Shaping a nanobody against a chitin-binding domain protein

The target is a chitin-binding type-4 domain-containing protein from Pancrustacea, or possibly one domain of it: MSYTQCLIVLLSINIRNWQVEAHGRLLEPPMRASIWRFPEFDHLNPPVEYDDDAFWCGNMVTQHNQNGGKCGVCGDNWADKAPRSHEDGGTYGKGIIVRNYTAGQVIPIKVELTGAHDGYFEYRICPRNSRSDPETEECFKKNILHHADGSGTKQPASRRKGLYVTKLKLPFTIKCTRCVLQWHYLTGNNWGNCGNGTNAVGCGPQETFRGCADIGIY

The starting binder is a nanobody of 120 residues: EVQLVESGGGLVQPGGSLRLSCAASGFTFSDYADHWVRQAPGKGLEWIGRIKSDGSIRYAPSLKSLVTISRDNSKNTLYLQMNSLRAEDTATYYCVRLEFLEEIYFHDHWGQGTTVTVSS

Structure prediction before any mutation:
Amino acid sequence: MSYTQCLIVLLSINIRNWQVEAHGRLLEPPMRASIWRFPEFDHLNPPVEYDDDAFWCGNMVTQHNQNGGKCGVCGDNWADKAPRSHEDGGTYGKGIIVRNYTAGQVIPIKVELTGAHDGYFEYRICPRNSRSDPETEECFKKNILHHADGSGTKQPASRRKGLYVTKLKLPFTIKCTRCVLQWHYLTGNNWGNCGNGTNAVGCGPQETFRGCADIGIY
Amino acid sequence: EVQLVESGGGLVQPGGSLRLSCAASGFTFSDYADHWVRQAPGKGLEWIGRIKSDGSIRYAPSLKSLVTISRDNSKNTLYLQMNSLRAEDTATYYCVRLEFLEEIYFHDHWGQGTTVTVSS
């Protein structure tokens, strides 16, 4: 095997990794775009999406230059008409409840990063009892979930691809038959203005990824 | 380790037919699904269909009448028959084996792809 063939193979393998794009998906509870991967839901014939770890919000230019930093609550391009593809009523928002929990329960969370760019995850819940209840940024921002170990609301990410796990404490005050759990990933690898006269990696606009899972809390 | 090798791609005229193959090798787990996926130039991934270990098949609704998935277990080979091909079917075609593990973790095994060009 010539060194030329080895170089060609290495370049082929590395092309996807060189784009320096963050990628990830919420696997536990399974997010709307990913439930098709799980045998337990196969009988419901969920839509298949192989790009379920793809760059949500459109991309960094779309999110920040075109949409003023806004992102759809489930990771869609903000400019798409509601219901957006990953929102309730969209292509992947079929209303399939993937998990049922008890209020106050400590629940496991698993996220897979296939492209990891530092930053952190945050998890939010929008309490809903019907598919007509609002699924809005305001609803999610009111209910930021805390880690069960008392470490706060943010889960650090690094440059490591693979599985990230945590446990969240559900509030005793939230019960909903069609709650939506949002995984929110804000990356930390872009250079930007910190707003205090300094510039650094992790300041200014960053990439955002989101995934939404349908859950019940009783 | 599972390896998947697609073959059968090439240049075909509009209205023609083509049969793609995916030869699988290596150890397999007891539960899996094999998928066909394509990517047109400059476009995202498009799911075509899948066959499970139990033989059940599903197709993307938009492609259901145009494609047929089959499998020959004696050769450990997956097939995609495509008919009435049009220019928009020009793409790289991949087979993907999705293996399910007891820990609710899954593993995608991708082939290298085979290119189909539909052109006069």

Residues are numbered sequentially along each chain, not by an antibody scheme. Every structure and binding outcome here is computed, and none has been measured.

The site on the target includes the helical residues Trp36, Arg37 and Asp42, the loop residues Phe38, Pro39, Val48 and Tyr50, and strands carrying Leu27, Lys110 and Glu112. In the starting model, the binder's framework and His35, in its first binding loop (CDR1), gather around target Tyr50. CDR2 points Arg50, Lys52 and Arg58 at target Asp42, while CDR3 lies across target Leu27 and the stretch from Arg37 to Pro39. Each step mutates the best design so far and is judged against it.

Step 1 makes Tyr105Val and Asp108Arg in CDR3. Tyr105 has no steady contact with the target, while Asp108 forms a salt bridge with target Arg37. The pair is expected to lower affinity sharply. The variant has no reliable pose, but putting a positive charge opposite an arginine plausibly turns attraction into repulsion.

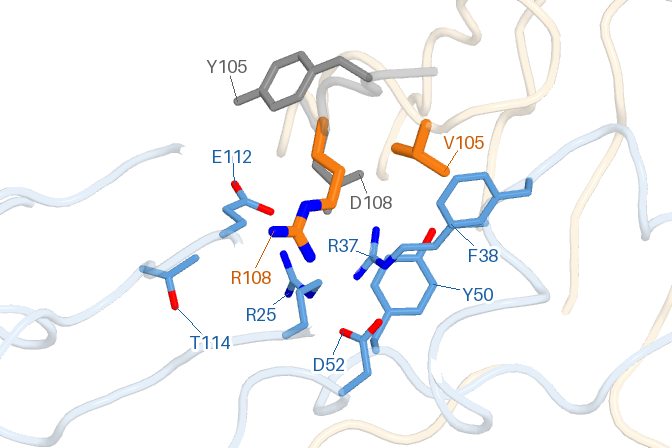
Asp108Arg and Tyr105Val on the earlier pose near target Arg37, Phe38 and Tyr50, with old side chains gray, new ones orange and target residues blue. Each close-up shows one of several predicted models, with close polar atoms joined by dashes; a bond that most other predictions lack is treated as absent in the text.

Step 2 combines Lys52Phe and Tyr105Asn. Lys52 is salt-bridged to target Asp42, and Tyr105 has no regular partner. The prediction is that these mutations disfavor binding. The binder cannot be placed with confidence. Phenylalanine has no polar group to offer Asp42, which may matter, though either mutation could be responsible.

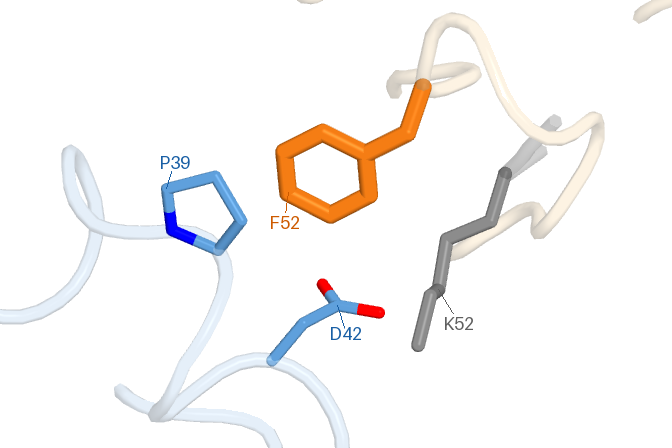
Lys52Phe beside target Pro39 and Asp42.

Step 3 brings Lys52Tyr and Glu103Gly, replacing the same lysine at target Asp42 and a glutamate with no lasting contact. The binder is now predicted to bind much more readily, and this becomes the best design so far. Tyr52 hydrogen-bonds to Asp42, Gly103 grazes target residues 37 to 39, and the pose shifts. Binder Glu102 gains a salt bridge to target Lys110 and binder Tyr105 a backbone hydrogen bond to target Arg37, while binder Arg58 lets go of target Asn45. Tyrosine keeps a polar link and glycine may let CDR3 settle differently, but their shares cannot be separated.

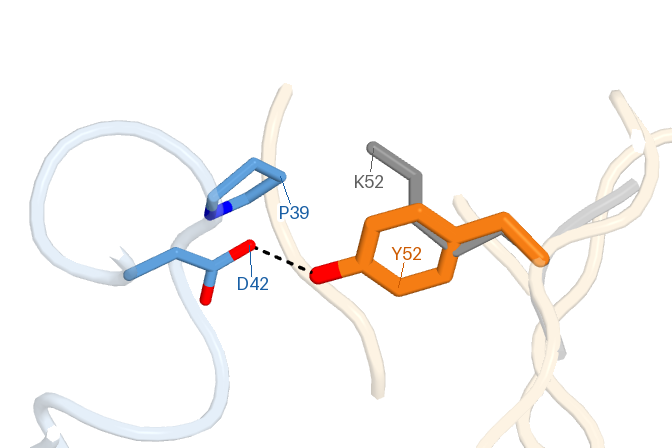
Lys52Tyr near target Pro39 and Asp42, with the old binder laid onto the new pose.

Step 4 tries Arg50Tyr and Asp108Gly, at binder residues that form salt bridges with target Asp42 and Arg37, respectively. If both are introduced, the computed verdict is severe impairment. No dependable pose emerges, and the loss of two charge pairs at once is a likely cause.

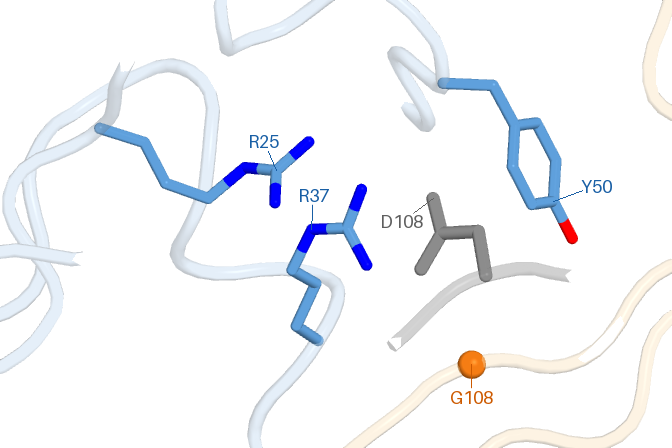
Asp108Gly beside target Arg25, Arg37 and Tyr50.

Step 5 is Tyr105Asp alone. In the current pose, Tyr105 makes backbone hydrogen bonds with target Arg37 and rests against both Arg37 and Pro39. The mutation is expected to lower affinity greatly, and it leaves the pose uncertain. An acid near an arginine sounds attractive, but aspartate probably cannot replace the broad packing surface of the ring.

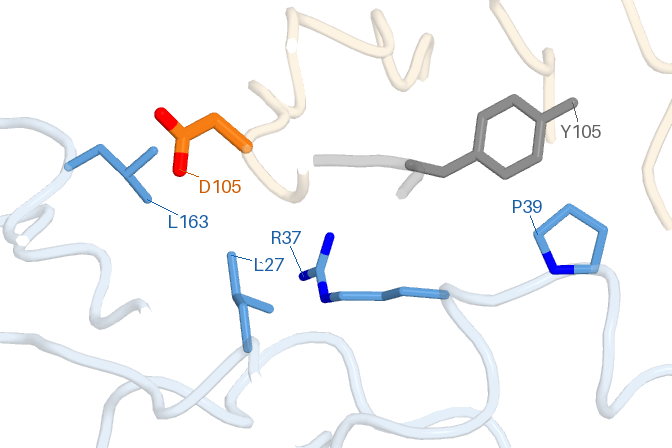
Tyr105Asp on the earlier pose, near target Leu27, Arg37 and Pro39.

Step 6 pairs Tyr105Asp with Glu102Gly, changing that same tyrosine and the glutamate that bridges to target Lys110. In the model this strongly disfavors binding, and there is no trustworthy structure to inspect. Tyr105Asp is already very costly alone, so the result says little about position 102.

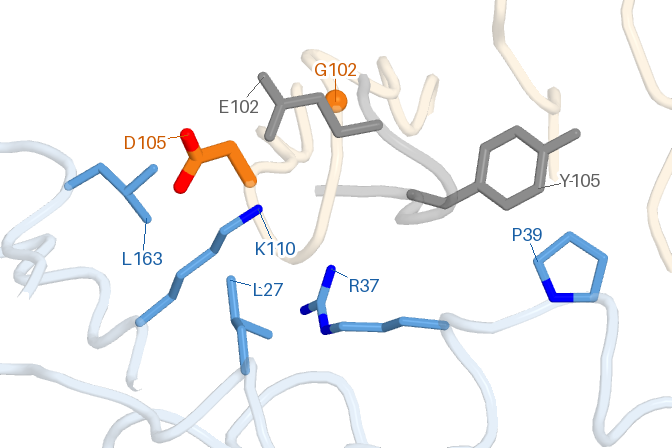
Tyr105Asp and Glu102Gly on the earlier pose, near target Arg37, Pro39 and Lys110.

Step 7 makes His107Lys and Asp108Leu. His107 only brushes target Glu112, and Asp108 pairs with target Arg37. The binder is predicted to bind far less readily. Its placement is unresolved, but any attraction between the lysine and Glu112 seems not to make up for the missing salt bridge.

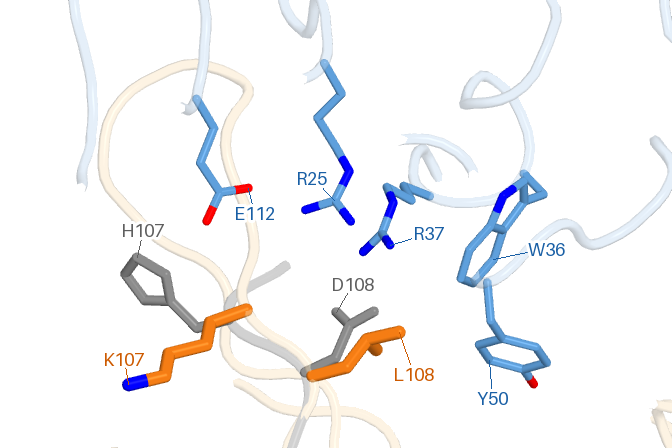
Asp108Leu and His107Lys on the earlier pose, near target Arg37, Tyr50 and Glu112.

Step 8 tests Tyr52Phe and His107Arg. Tyr52 hydrogen-bonds to target Asp42, and His107 sits at the edge of target Glu112. The predicted verdict is impairment. Phe52 hardly reaches Asp42, and Arg107 engages Glu112 no more than histidine did. Binder Arg50 and Arg58 gain hydrogen bonds to the target backbone, and Arg58 meets target Asn45 again, without offsetting the loss. The missing tyrosine hydroxyl is a reasonable suspect, although it is not tested alone.

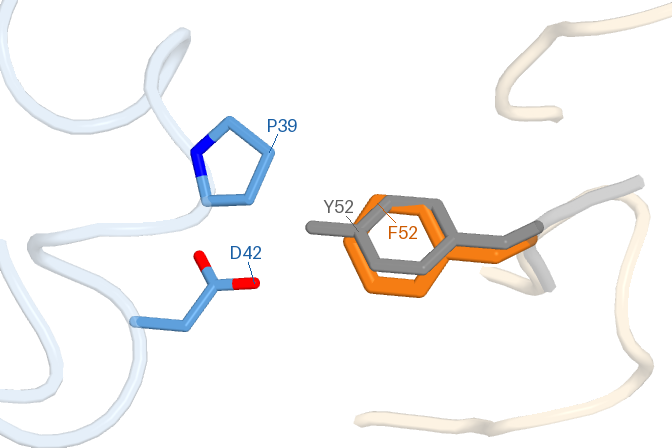
Tyr52Phe beside target Pro39 and Asp42.

Step 9 introduces Tyr105Asn and His107Ala, replacing the ring that lies on target Arg37 and Pro39 and the histidine near target Glu112. Together they are expected to lower affinity substantially. The model settles on no clear pose. As with aspartate, a small polar side chain may be a poor substitute at position 105.

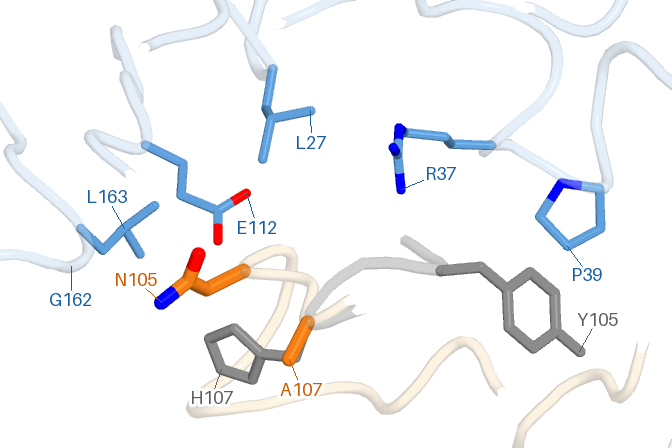
Tyr105Asn and His107Ala on the earlier pose, near target Arg37, Pro39 and Glu112.

Step 10 turns to His35Phe and Arg50Asn. Binder His35 lies against target Trp36 and Tyr50 and hydrogen-bonds to the latter, while binder Arg50 pairs with target Asp42. The combination is computed to disfavor binding heavily. No convincing pose remains, perhaps because phenylalanine cannot make the hydrogen bond and asparagine cannot make the salt bridge.

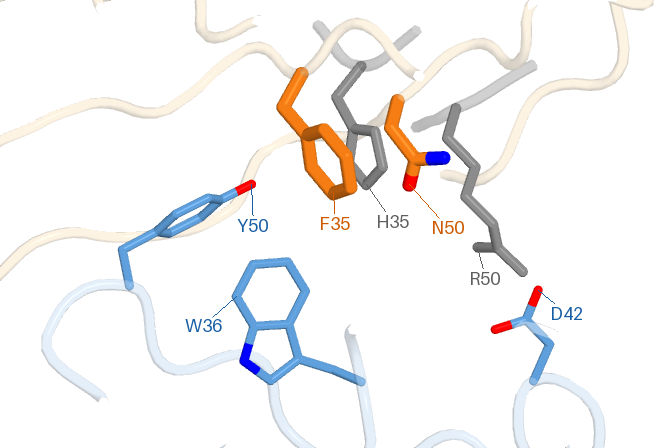
His35Phe and Arg50Asn beside target Trp36, Asp42 and Tyr50.

Step 11 is Arg58Phe, at a CDR2 arginine that now makes only glancing contact with target Asp42. The binder is predicted to bind more readily, and the mutation is carried forward. Phe58 packs against Asp42. With binder Arg50 and Tyr52 already supplying polar partners for that acid, a firm ring may be more useful here than another flexible positive side chain.

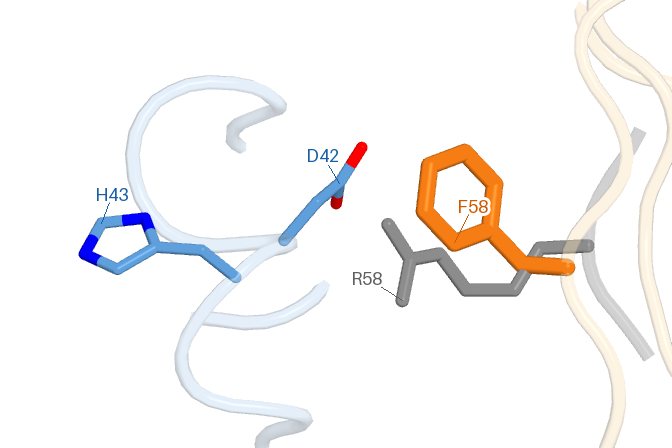
Arg58Phe beside target Asp42 and His43.

Step 12 makes Ile104Val and Phe106Leu in CDR3. Ile104 rests on target Leu27 and Phe38, and Phe106 on target Glu112. With both introduced, the computed verdict is improvement, and they join the best design so far. Val104 now sits against target Arg37 and Phe38, and Leu106 takes over Leu27, although binder Tyr105 stops packing against Arg37. The smaller pair may fit this surface more comfortably, with position 106 trading a charged neighbor for a hydrophobic one.

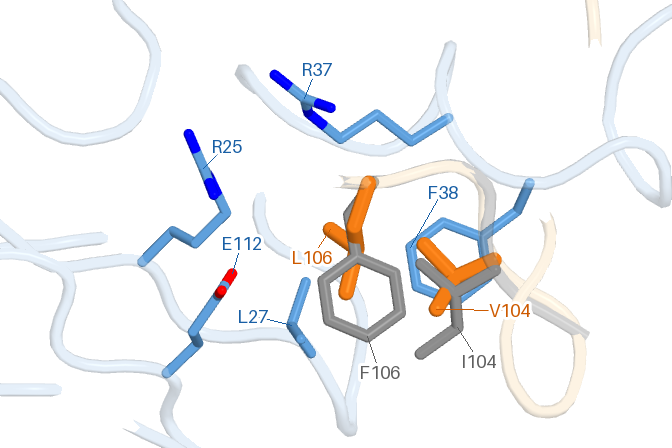
Ile104Val and Phe106Leu among target Leu27, Arg37, Phe38 and Glu112.

Step 13 is Asp108Glu, which lengthens the acid paired with target Arg37. It is expected to leave affinity about the same, so Asp108 stays. Glu108 keeps the salt bridge and reaches target Tyr50, while binder Leu106 adds contact with Arg37. The charge appears to matter more than the exact length.

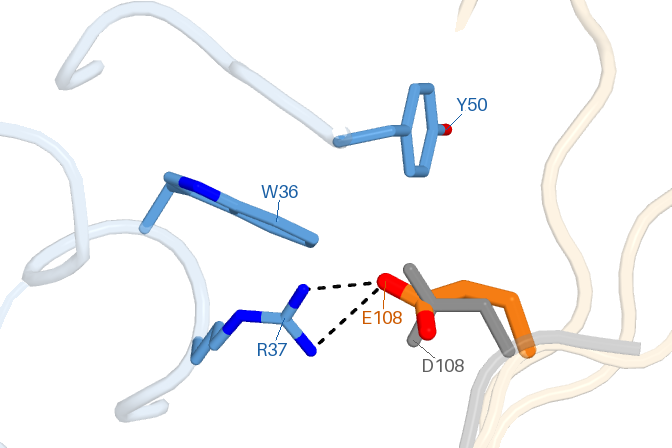
Asp108Glu beside target Trp36, Arg37 and Tyr50.

Step 14 combines Val104Leu and His107Ala. Val104 contacts target Arg37 and Phe38, and His107 skims target Glu112. The mutations are predicted to disfavor binding strongly. The pose shifts: Leu104 keeps only Phe38, Ala107 has no steady partner, and binder Leu106 loses target Leu27. The larger leucine may displace the loop, though losing the histidine could also contribute.

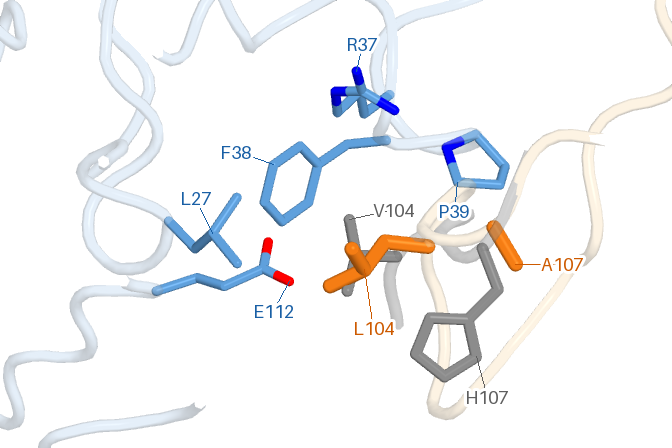
Val104Leu and His107Ala among target Leu27, Arg37, Phe38 and Glu112.

Step 15 restores two starting residues with Tyr52Lys and Leu106Phe. Tyr52 both hydrogen-bonds to and leans on target Asp42, and Leu106 meets target Leu27. As modelled, the binder now binds much less readily. In a shifted pose, Lys52 forms a salt bridge with Asp42, and Phe106 touches target Leu27, Glu112 and Leu163. These contacts look reasonable and do not explain the drop.

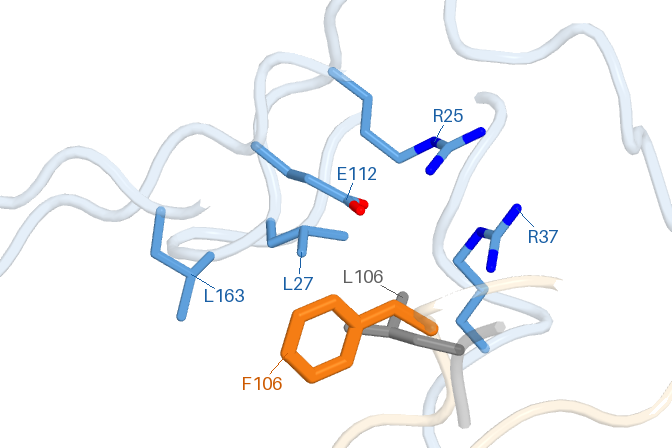
Leu106Phe among target Leu27, Glu112 and Leu163.

Step 16 couples Tyr52Lys with Tyr105Thr. Tyr52 holds target Asp42, while Tyr105 makes backbone hydrogen bonds with target Arg37 and covers Pro39. If both go in, the predicted verdict is major impairment. The pose is too uncertain to read, but the result agrees with the other steps that replace either tyrosine.

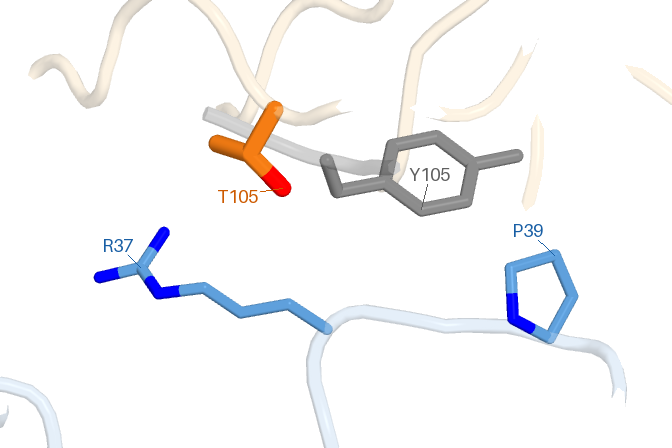
Tyr105Thr on the earlier pose, near target Arg37 and Pro39.

Step 17 makes Glu102Asp and Gly103Tyr. At this point Glu102 only just reaches target Lys110, and Gly103 lightly touches target residues 37 to 39. The pair is expected to leave affinity essentially intact and is not kept. Asp102 forms a salt bridge with Lys110, and Tyr103 hydrogen-bonds to target Glu28 and lies against Phe38. The added contacts bring no clear gain, though they suggest that position 103 need not be glycine.

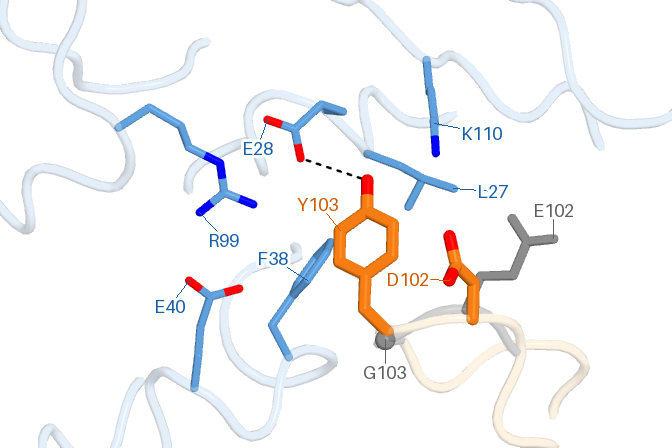
Gly103Tyr and Glu102Asp near target Glu28, Phe38 and Lys110.

The best design overall comes from step 12. It carries Lys52Tyr, Arg58Phe, Glu103Gly, Ile104Val and Phe106Leu, has a confidently modelled interface, and is predicted to bind far better than the start: EVQLVESGGGLVQPGGSLRLSCAASGFTFSDYADHWVRQAPGKGLEWIGRIYSDGSIFYAPSLKSLVTISRDNSKNTLYLQMNSLRAEDTATYYCVRLEFLEGVYLHDHWGQGTTVTVSS

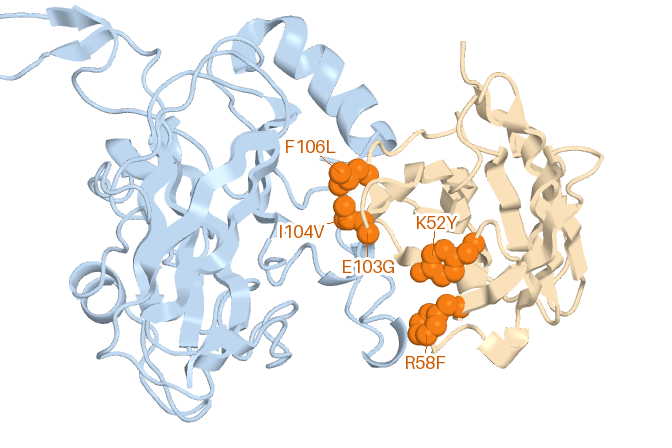
The final complex, with the target pale blue, the binder pale orange and side chains that differ from the start as orange spheres.

The predictions favor a binder that holds three neighboring patches. Around target Trp36 and Tyr50, the best design keeps His35 for packing and a hydrogen bond, supported by binder Val37, Leu98 and Trp110, which no step varies. Around target Asp42, the favored arrangement is mixed: a positive charge at binder position 50, a hydrogen-bonding tyrosine at 52 and an aromatic ring at 58.

Along target Leu27 and Arg37 to Pro39, the predictions favor compact hydrophobic residues at binder positions 104 and 106, tyrosine at 105, and an acid of either length at 108. Positions 102 and 103 appear to have some latitude. The changes to avoid are a small side chain at 105 and, on the evidence of paired mutations, loss of the acid at 108 or replacement of His35, Arg50, Tyr52 or His107.